# Minibinder edits against a Pseudonocardia anti-sigma factor antagonist

The target was an anti-sigma factor antagonist from Pseudonocardia.

Target sequence: MDGTDSAHLGVGFSSPRSGLTVLTVRGEVDTLTAPRLETALDELLDLAPDGDGRDLAVDLEGVTFLASSGLGVLIHTARRAARDGRRLFVVATNRAVLRPLEVTGSAQLFTVLPDQAGIPGA

Starting binder sequence: SFADWSEEQLEEFVRSLLRKFARRYRALKRQEDDAEAAAEAAELLEMLRGLFDGFGLDPRRYEDFVREIQ

Computed backbone of the complex, before any changes:
Amino acid sequence: MDGTDSAHLGVGFSSPRSGLTVLTVRGEVDTLTAPRLETALDELLDLAPDGDGRDLAVDLEGVTFLASSGLGVLIHTARRAARDGRRLFVVATNRAVLRPLEVTGSAQLFTVLPDQAGIPGA
Amino acid sequence: SFADWSEEQLEEFVRSLLRKFARRYRALKRQEDDAEAAAEAAELLEMLRGLFDGFGLDPRRYEDFVREIQ
């Protein structure tokens, strides 16, 4: 069923300010849904391909579970962005996201913010 | 930030993470009759696999590490 979304993960793009696009994620990120998250992050990477060079932002406040597959996707995305000198900002205050980052020591791989207001403006 | 890391800095970071995982994993395994500790130990291995996948590291390195900390 190509194009049938997993019922337990929702993704969307928003633009809280001119020049800033944020990927918003809700639900569970697990082995079944991690490919959808990866696709959405790839689209985010591509939004300004011809020289904008803007940093990336993903809002995970709506994520209720983050499995190892989702963590891997986030790390892979951050590395791809870094090749272009772009940072990945992660908006999260919930334990479902912060605890896996803290337990694995991977929080230092991202810039983790409590809300979108802290993302440097374009 | 990843943007500033050399290959050497990435490798140093990975080695530091592996040492931390080994210590935590062994501490949990010492509690063999504790179902919560066993579940947490299994979760750590799964999360480490995710880290290896995200970093693009050789899967054999993951397997070797898991064997080493047993």

Every structure and effect described here came from computational prediction, and none was measured.

## Trial 1: F2N, L17Y and F55W

The starting design served as the first reference, the design to beat. Its loop residue F2 lay against target A78, R79 and L109, and L17 in helix 1 met target G105. F55 in helix 2 covered target I75, R79 and L109, with a backbone hydrogen bond to R79.

Engineered into the reference, F2N, L17Y and F55W greatly loosened predicted binding. The variant could not be placed reliably on the target, so no contact explained the loss, and no single edit could be blamed.

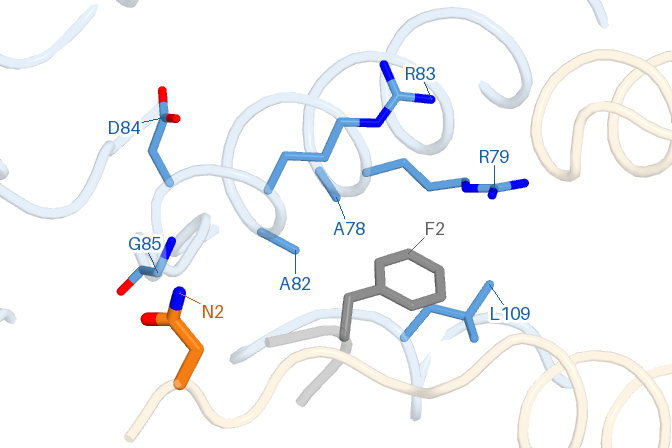
F2N laid onto the reference pose near target A78, R79 and L109, with the old side chain gray, the new one orange and target residues blue. Here and below, any dashes link polar atoms that lie close in one sampled model; the text goes by what most predictions agree on, which may be fewer bonds.

## Trial 2: R24K

R24, in binder helix 1, only grazed target V103. With R24K, the binder was predicted to bind more avidly, and this variant became the reference. Lysine kept the positive charge but made no lasting target contact, leaving the gain unexplained.

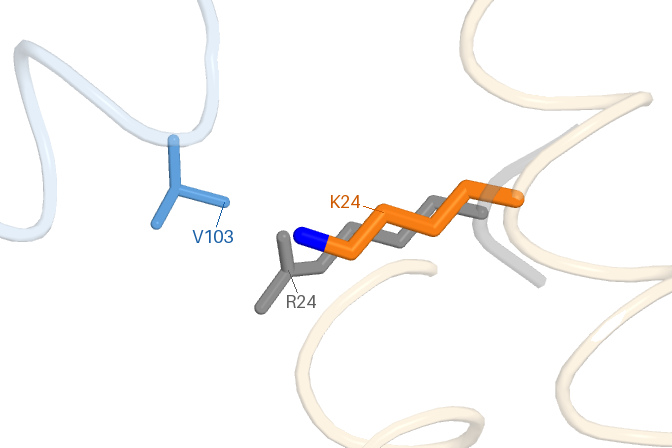
R24K beside target V103.

## Trial 3: L17F

In the new reference, binder L17 brushed target T104. Predicted binding by the L17F variant trailed that of the reference, and the edit was dropped. The ring settled against T104, while binder F21 lost its packing there. The bulkier side chain may have disturbed how helix 1 sat on the target.

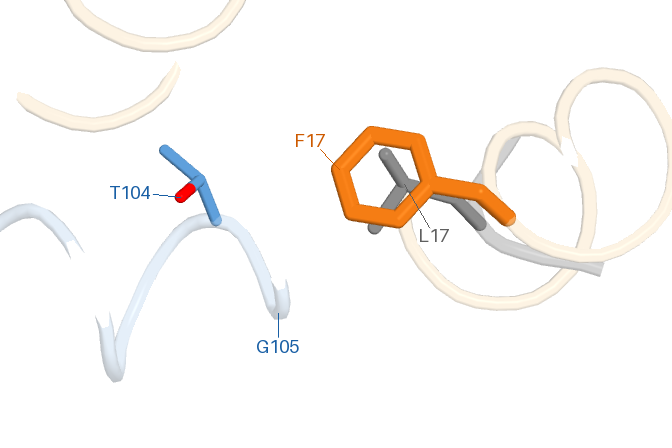
L17F with target T104 and G105.

## Trial 4: F2V

Binder F2 rested on target A78, R79 and L109. Introducing F2V roughly preserved predicted binding, and the reference stayed unchanged. Valine reached only L109, which suggested that the ring's wider coverage added little in this design.

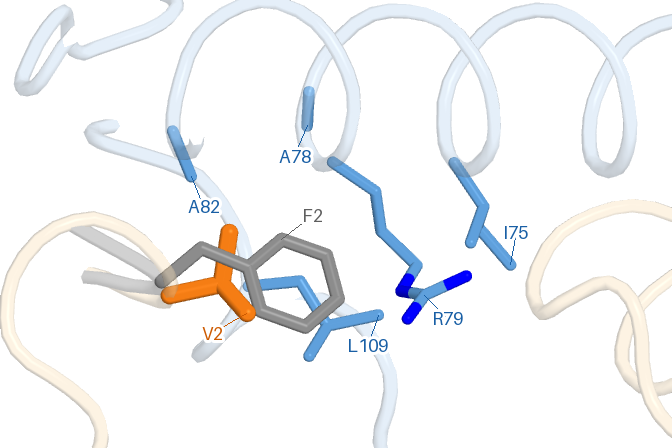
F2V near target A78, R79 and L109.

## Trial 5: R49P

R49, in binder helix 2, had no persistent contact with the target. With R49P, the binder was expected to bind far more avidly, and the edit joined R24K in the reference.

Proline itself only skimmed target S68, but binder E46 and M47 gained backbone hydrogen bonds to that serine, and binder A3 came to rest on target G85. Packing was lost between binder F21 and target T104, and between binder L51 and target I75. Proline restricts the backbone and often bends a helix, so it may have presented the neighboring backbone more favorably to S68.

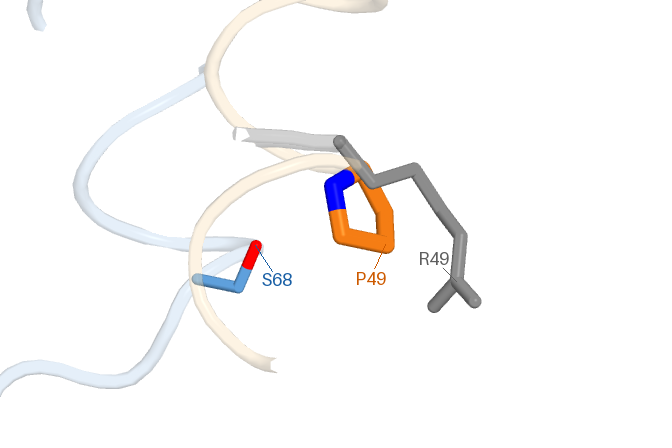
R49P beside target S68.

## Trial 6: F2Y

Binder F2 now made only glancing contact with target A82 and Q108. Modelled binding by the F2Y variant resembled that of the reference, which was retained. Tyrosine lay against target A78, R79, A82 and L109, and binder L17 gained packing on target G105. As with valine, the extent of contact at position 2 seemed to matter little.

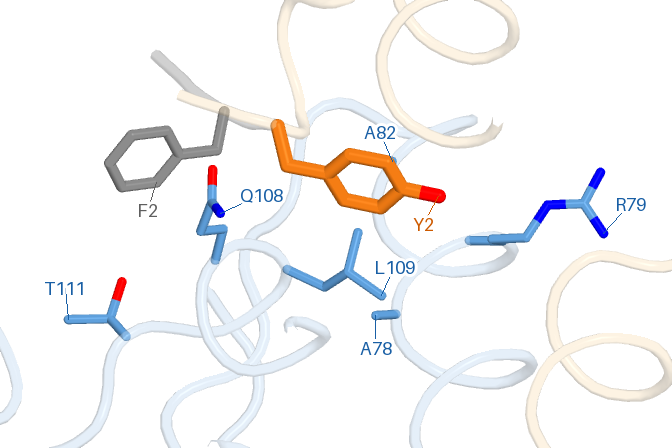
F2Y among target A78, R79, A82 and L109.

## Trial 7: L17F

In the proline-containing reference, binder L17 lightly touched target T104, G105 and S106. Built into this background, L17F loosened predicted binding and was discarded. Phenylalanine pressed against G105 and S106. Having fared worse in both backgrounds despite closer contact, the rigid ring probably suited this stretch of the target less well than leucine did.

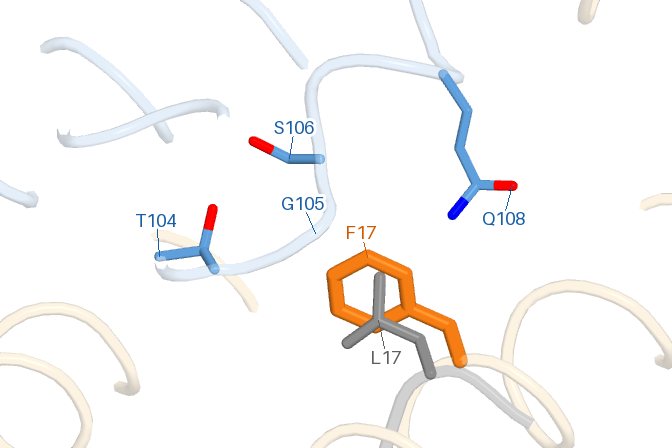
L17F alongside target T104, G105 and S106.

## Trial 8: E40V, E43D and E46V

These glutamates lay along binder helix 2. E40 grazed target R99, E43 formed a salt bridge with it, and E46 made a backbone hydrogen bond to target S68. With E40V, E43D and E46V, the binder was predicted to bind less avidly, so the reference stood.

Binder D43 kept the salt bridge and met target V103, but V40 had no stable contact and V46 only brushed S68. Binder M47 gained packing on target P100, while binder A3 and L51 lost theirs on target G85 and T104, respectively. Less negative charge near R99, or valine's poor fit in helices, could have contributed, but the edits were not tested separately.

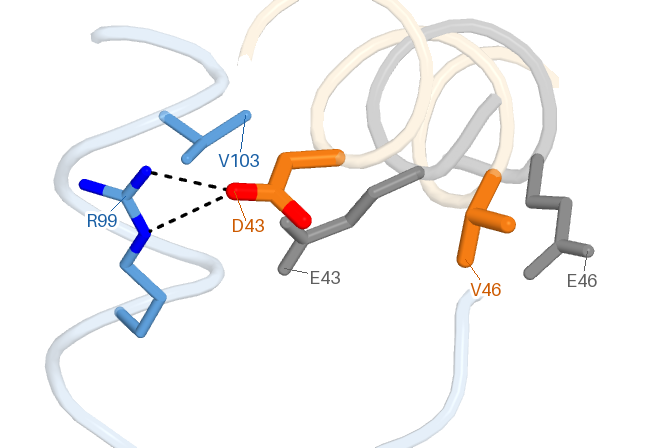
E43D and E46V with target R99 and V103.

## Trial 9: F2K, E7Q and F55R

Binder F2 skimmed target A82 and Q108, E7 in helix 1 just reached target R83, and F55 covered target I75, R79 and L109. Computed binding by the F2K, E7Q and F55R variant fell far behind that of the reference, and it was set aside.

No dependable bound arrangement emerged. Making the binder more positive near the target's arginines may have caused repulsion, compounding the removal of aromatic packing.

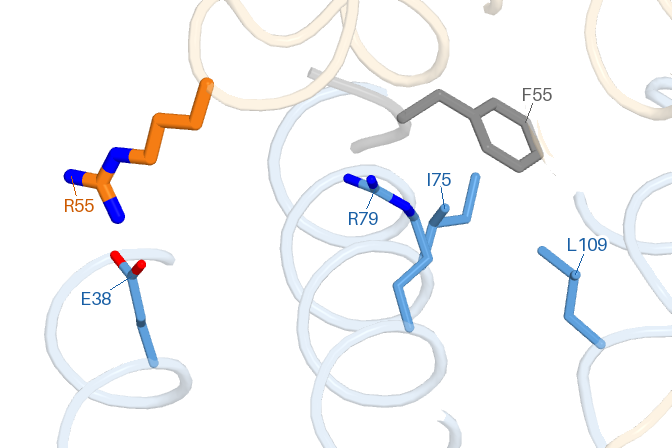
F55R laid onto the reference pose near target I75, R79 and L109.

## Trial 10: L44T, G50T and G54Y

In binder helix 2, L44 leaned on target V103, while G50 and G54 made backbone hydrogen bonds to target S68 and R79, respectively. Together, L44T, G50T and G54Y sharply weakened predicted binding, and none was kept.

The binder's position became uncertain. Glycine lets a helix approach another surface closely, so the added side chains may have obstructed that approach, although L44T could also have contributed.

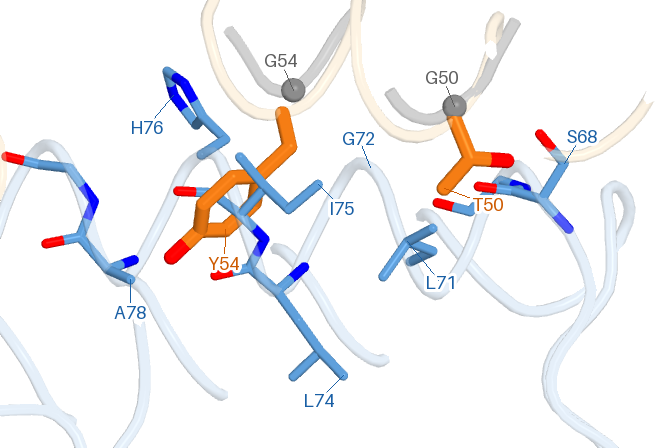
G54Y and G50T laid onto the reference pose near target S68, G72, I75 and R79.

## Trial 11: D4I, G50N and G54W

Binder loop residue D4 had no regular target partner, whereas G50 and G54 bonded through the backbone to target S68 and R79. With D4I, G50N and G54W, the binder was expected to bind far less avidly, and the reference was retained.

The modelled complex was too uncertain to assign contacts. Both glycines had again been replaced, this time with a different accompanying edit, which strengthened the inference that this face had little spare room.

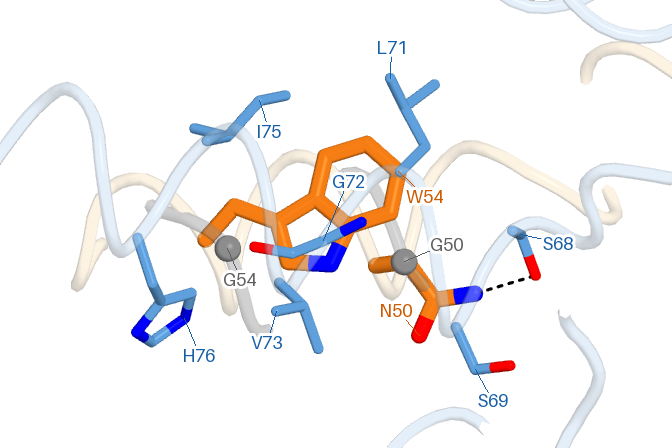
G54W and G50N near target S68, G72, I75 and H76.

## Trial 12: F55G

Binder F55 lay across target I75, R79 and L109 and made a backbone hydrogen bond to R79. Predicted binding by the F55G variant trailed the reference by a wide margin, and the edit was rejected.

No trustworthy placement was found, but this single edit isolated the importance of position 55. The ring probably buried the hydrophobic patch formed by I75 and L109, and glycine's flexibility may also have unsettled the helix.

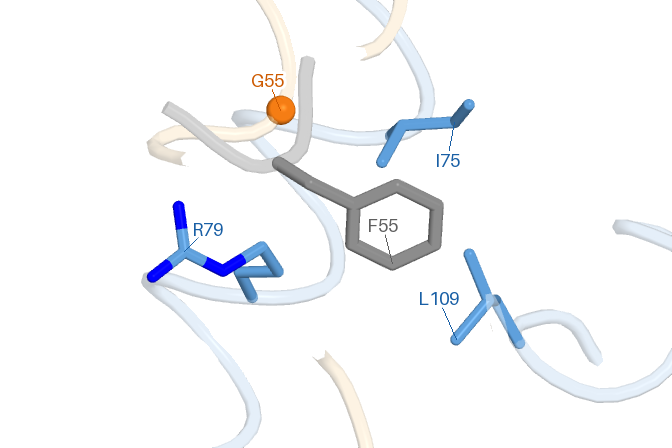
F55G laid onto the reference pose by target I75, R79 and L109.

## Trial 13: L44H

Binder L44 rested against target V103. Placed in the reference, L44H left predicted binding about the same and was not carried forward. Histidine maintained the V103 contact, binder M47 gained packing on target P100, and binder G54 lost its hydrogen bond to target R79. Position 44 apparently tolerated a more polar residue that could still reach V103.

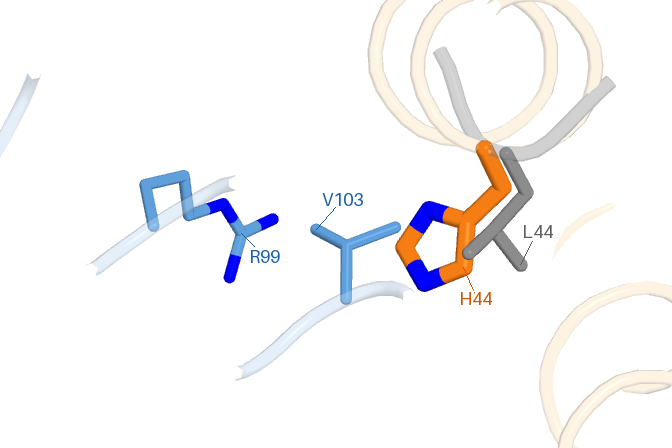
L44H with target R99 and V103.

## Trial 14: L17Q, G50N and F55E

Binder L17 brushed target T104, G105 and S106, G50 bonded to target S68, and F55 covered target I75, R79 and L109. With L17Q, G50N and F55E, the binder was predicted to bind much less avidly, and the edits were dropped.

The variant had no convincing bound position. Glutamate might in principle have paired with R79, but it was probably a poor replacement for a ring on a hydrophobic patch. Its effect could not be separated from the others.

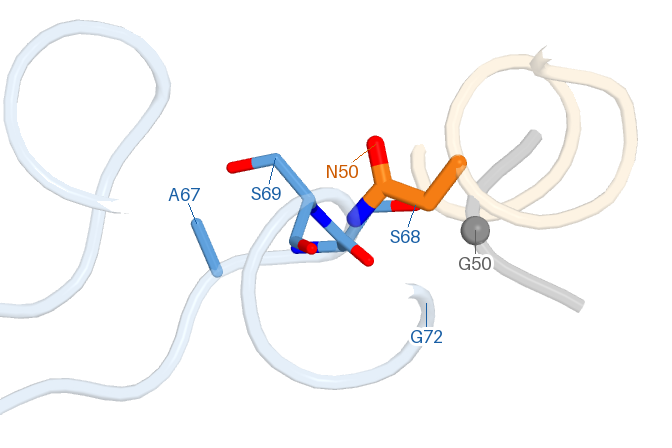
G50N laid onto the reference pose near target A67, S68, S69 and G72.

## Trial 15: L10E, G50N and G54A

L10, in binder helix 1, grazed target R79, while G50 and G54 made their backbone bonds to target S68 and R79. Modelled binding by the L10E, G50N and G54A variant lagged far behind the reference, which stayed in place.

Binder E10 formed a salt bridge with R79, N50 hydrogen-bonded to S68 and touched target S69, and A54 met target G72 and I75. Binder F2 also reached I75. However, binder A3 and L44 lost their packing on target G85 and V103, and binder E46 lost its bond to S68. Filling the glycine positions may have shifted helix 2, creating local contacts at the expense of the overall fit.

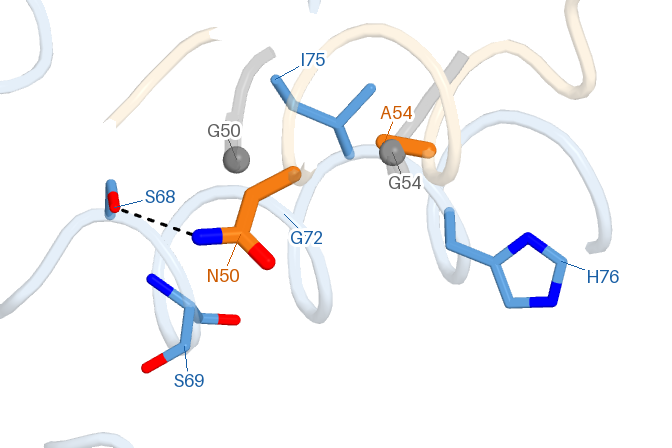
G54A and G50N with target S68, S69, G72 and I75.

## Trial 16: F2Y, L10Q and M47F

Binder F2 skimmed target A82 and Q108, and L10 grazed target R79. M47, in helix 2, sat among target A67, S68, L71 and T104, with a backbone hydrogen bond to S68. Engineered into the reference, F2Y, L10Q and M47F tightened predicted binding, and all were kept.

Binder F47 retained methionine's contacts and added target P100. Y2 lay against target R79, A82 and L109, Q10 brushed A82, and binder L17 gained packing on target S106. Since F2Y alone had been neutral, fuller hydrophobic packing at position 47 was a plausible reason, but L10Q or the combination could also have been responsible.

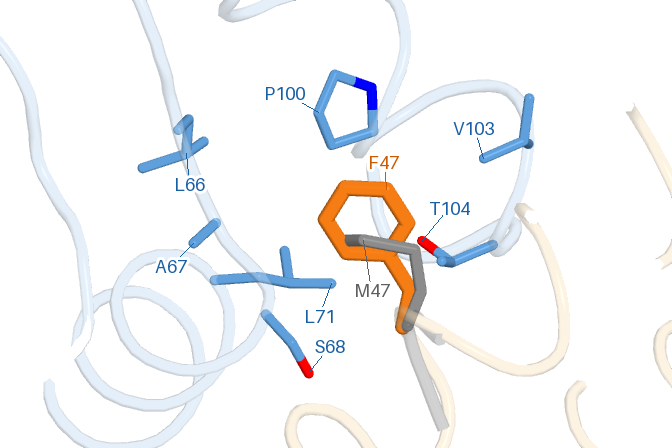
M47F among target A67, S68, L71, P100 and T104.

## The design with F2Y, L10Q, R24K, M47F and R49P

Trial 16 gave the best design overall, with a confidently modelled interface and predicted binding far better than at the start.

Final binder sequence: SYADWSEEQQEEFVRSLLRKFARKYRALKRQEDDAEAAAEAAELLEFLPGLFDGFGLDPRRYEDFVREIQ

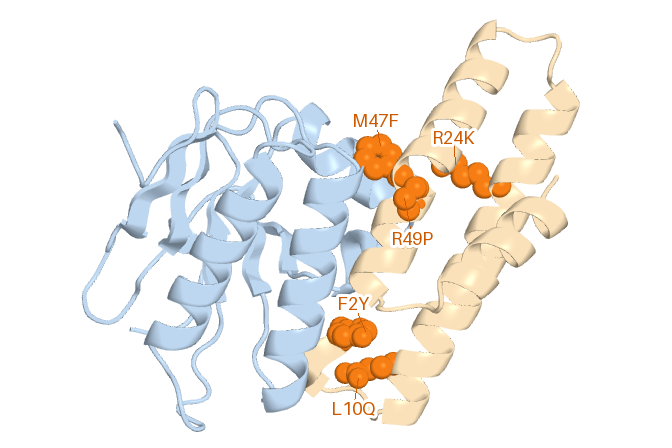
The whole final complex, with the target pale blue, the binder pale orange and side chains that differ from the start as orange spheres.

## What the target wanted from a binder

The predictions favored a closely seated helix 2 carrying most of the interface. Binder position 55 called for phenylalanine over target I75, R79 and L109, and position 47 accommodated methionine or phenylalanine against target L71 and T104. Proline at 49 was strongly favored, possibly for supporting backbone hydrogen bonds to target S68. Glycine was the safest choice at 50 and 54, although replacements were only tested alongside other edits.

Around this core, the best design paired binder E40 and E43 with target R99, rested binder F13 on target Q108 and L109, and held lysine at 24 for an unexplained benefit. Binder position 2 accepted phenylalanine, valine or tyrosine, and position 44 accepted leucine or histidine.

The predictions argued against phenylalanine in place of binder L17 and against removing the ring at 55. Combined edits also cautioned against charge at 55, side chains at 50 and 54, and trading helix 2 glutamates for valine. Extra contacts alone did not reliably improve predicted binding.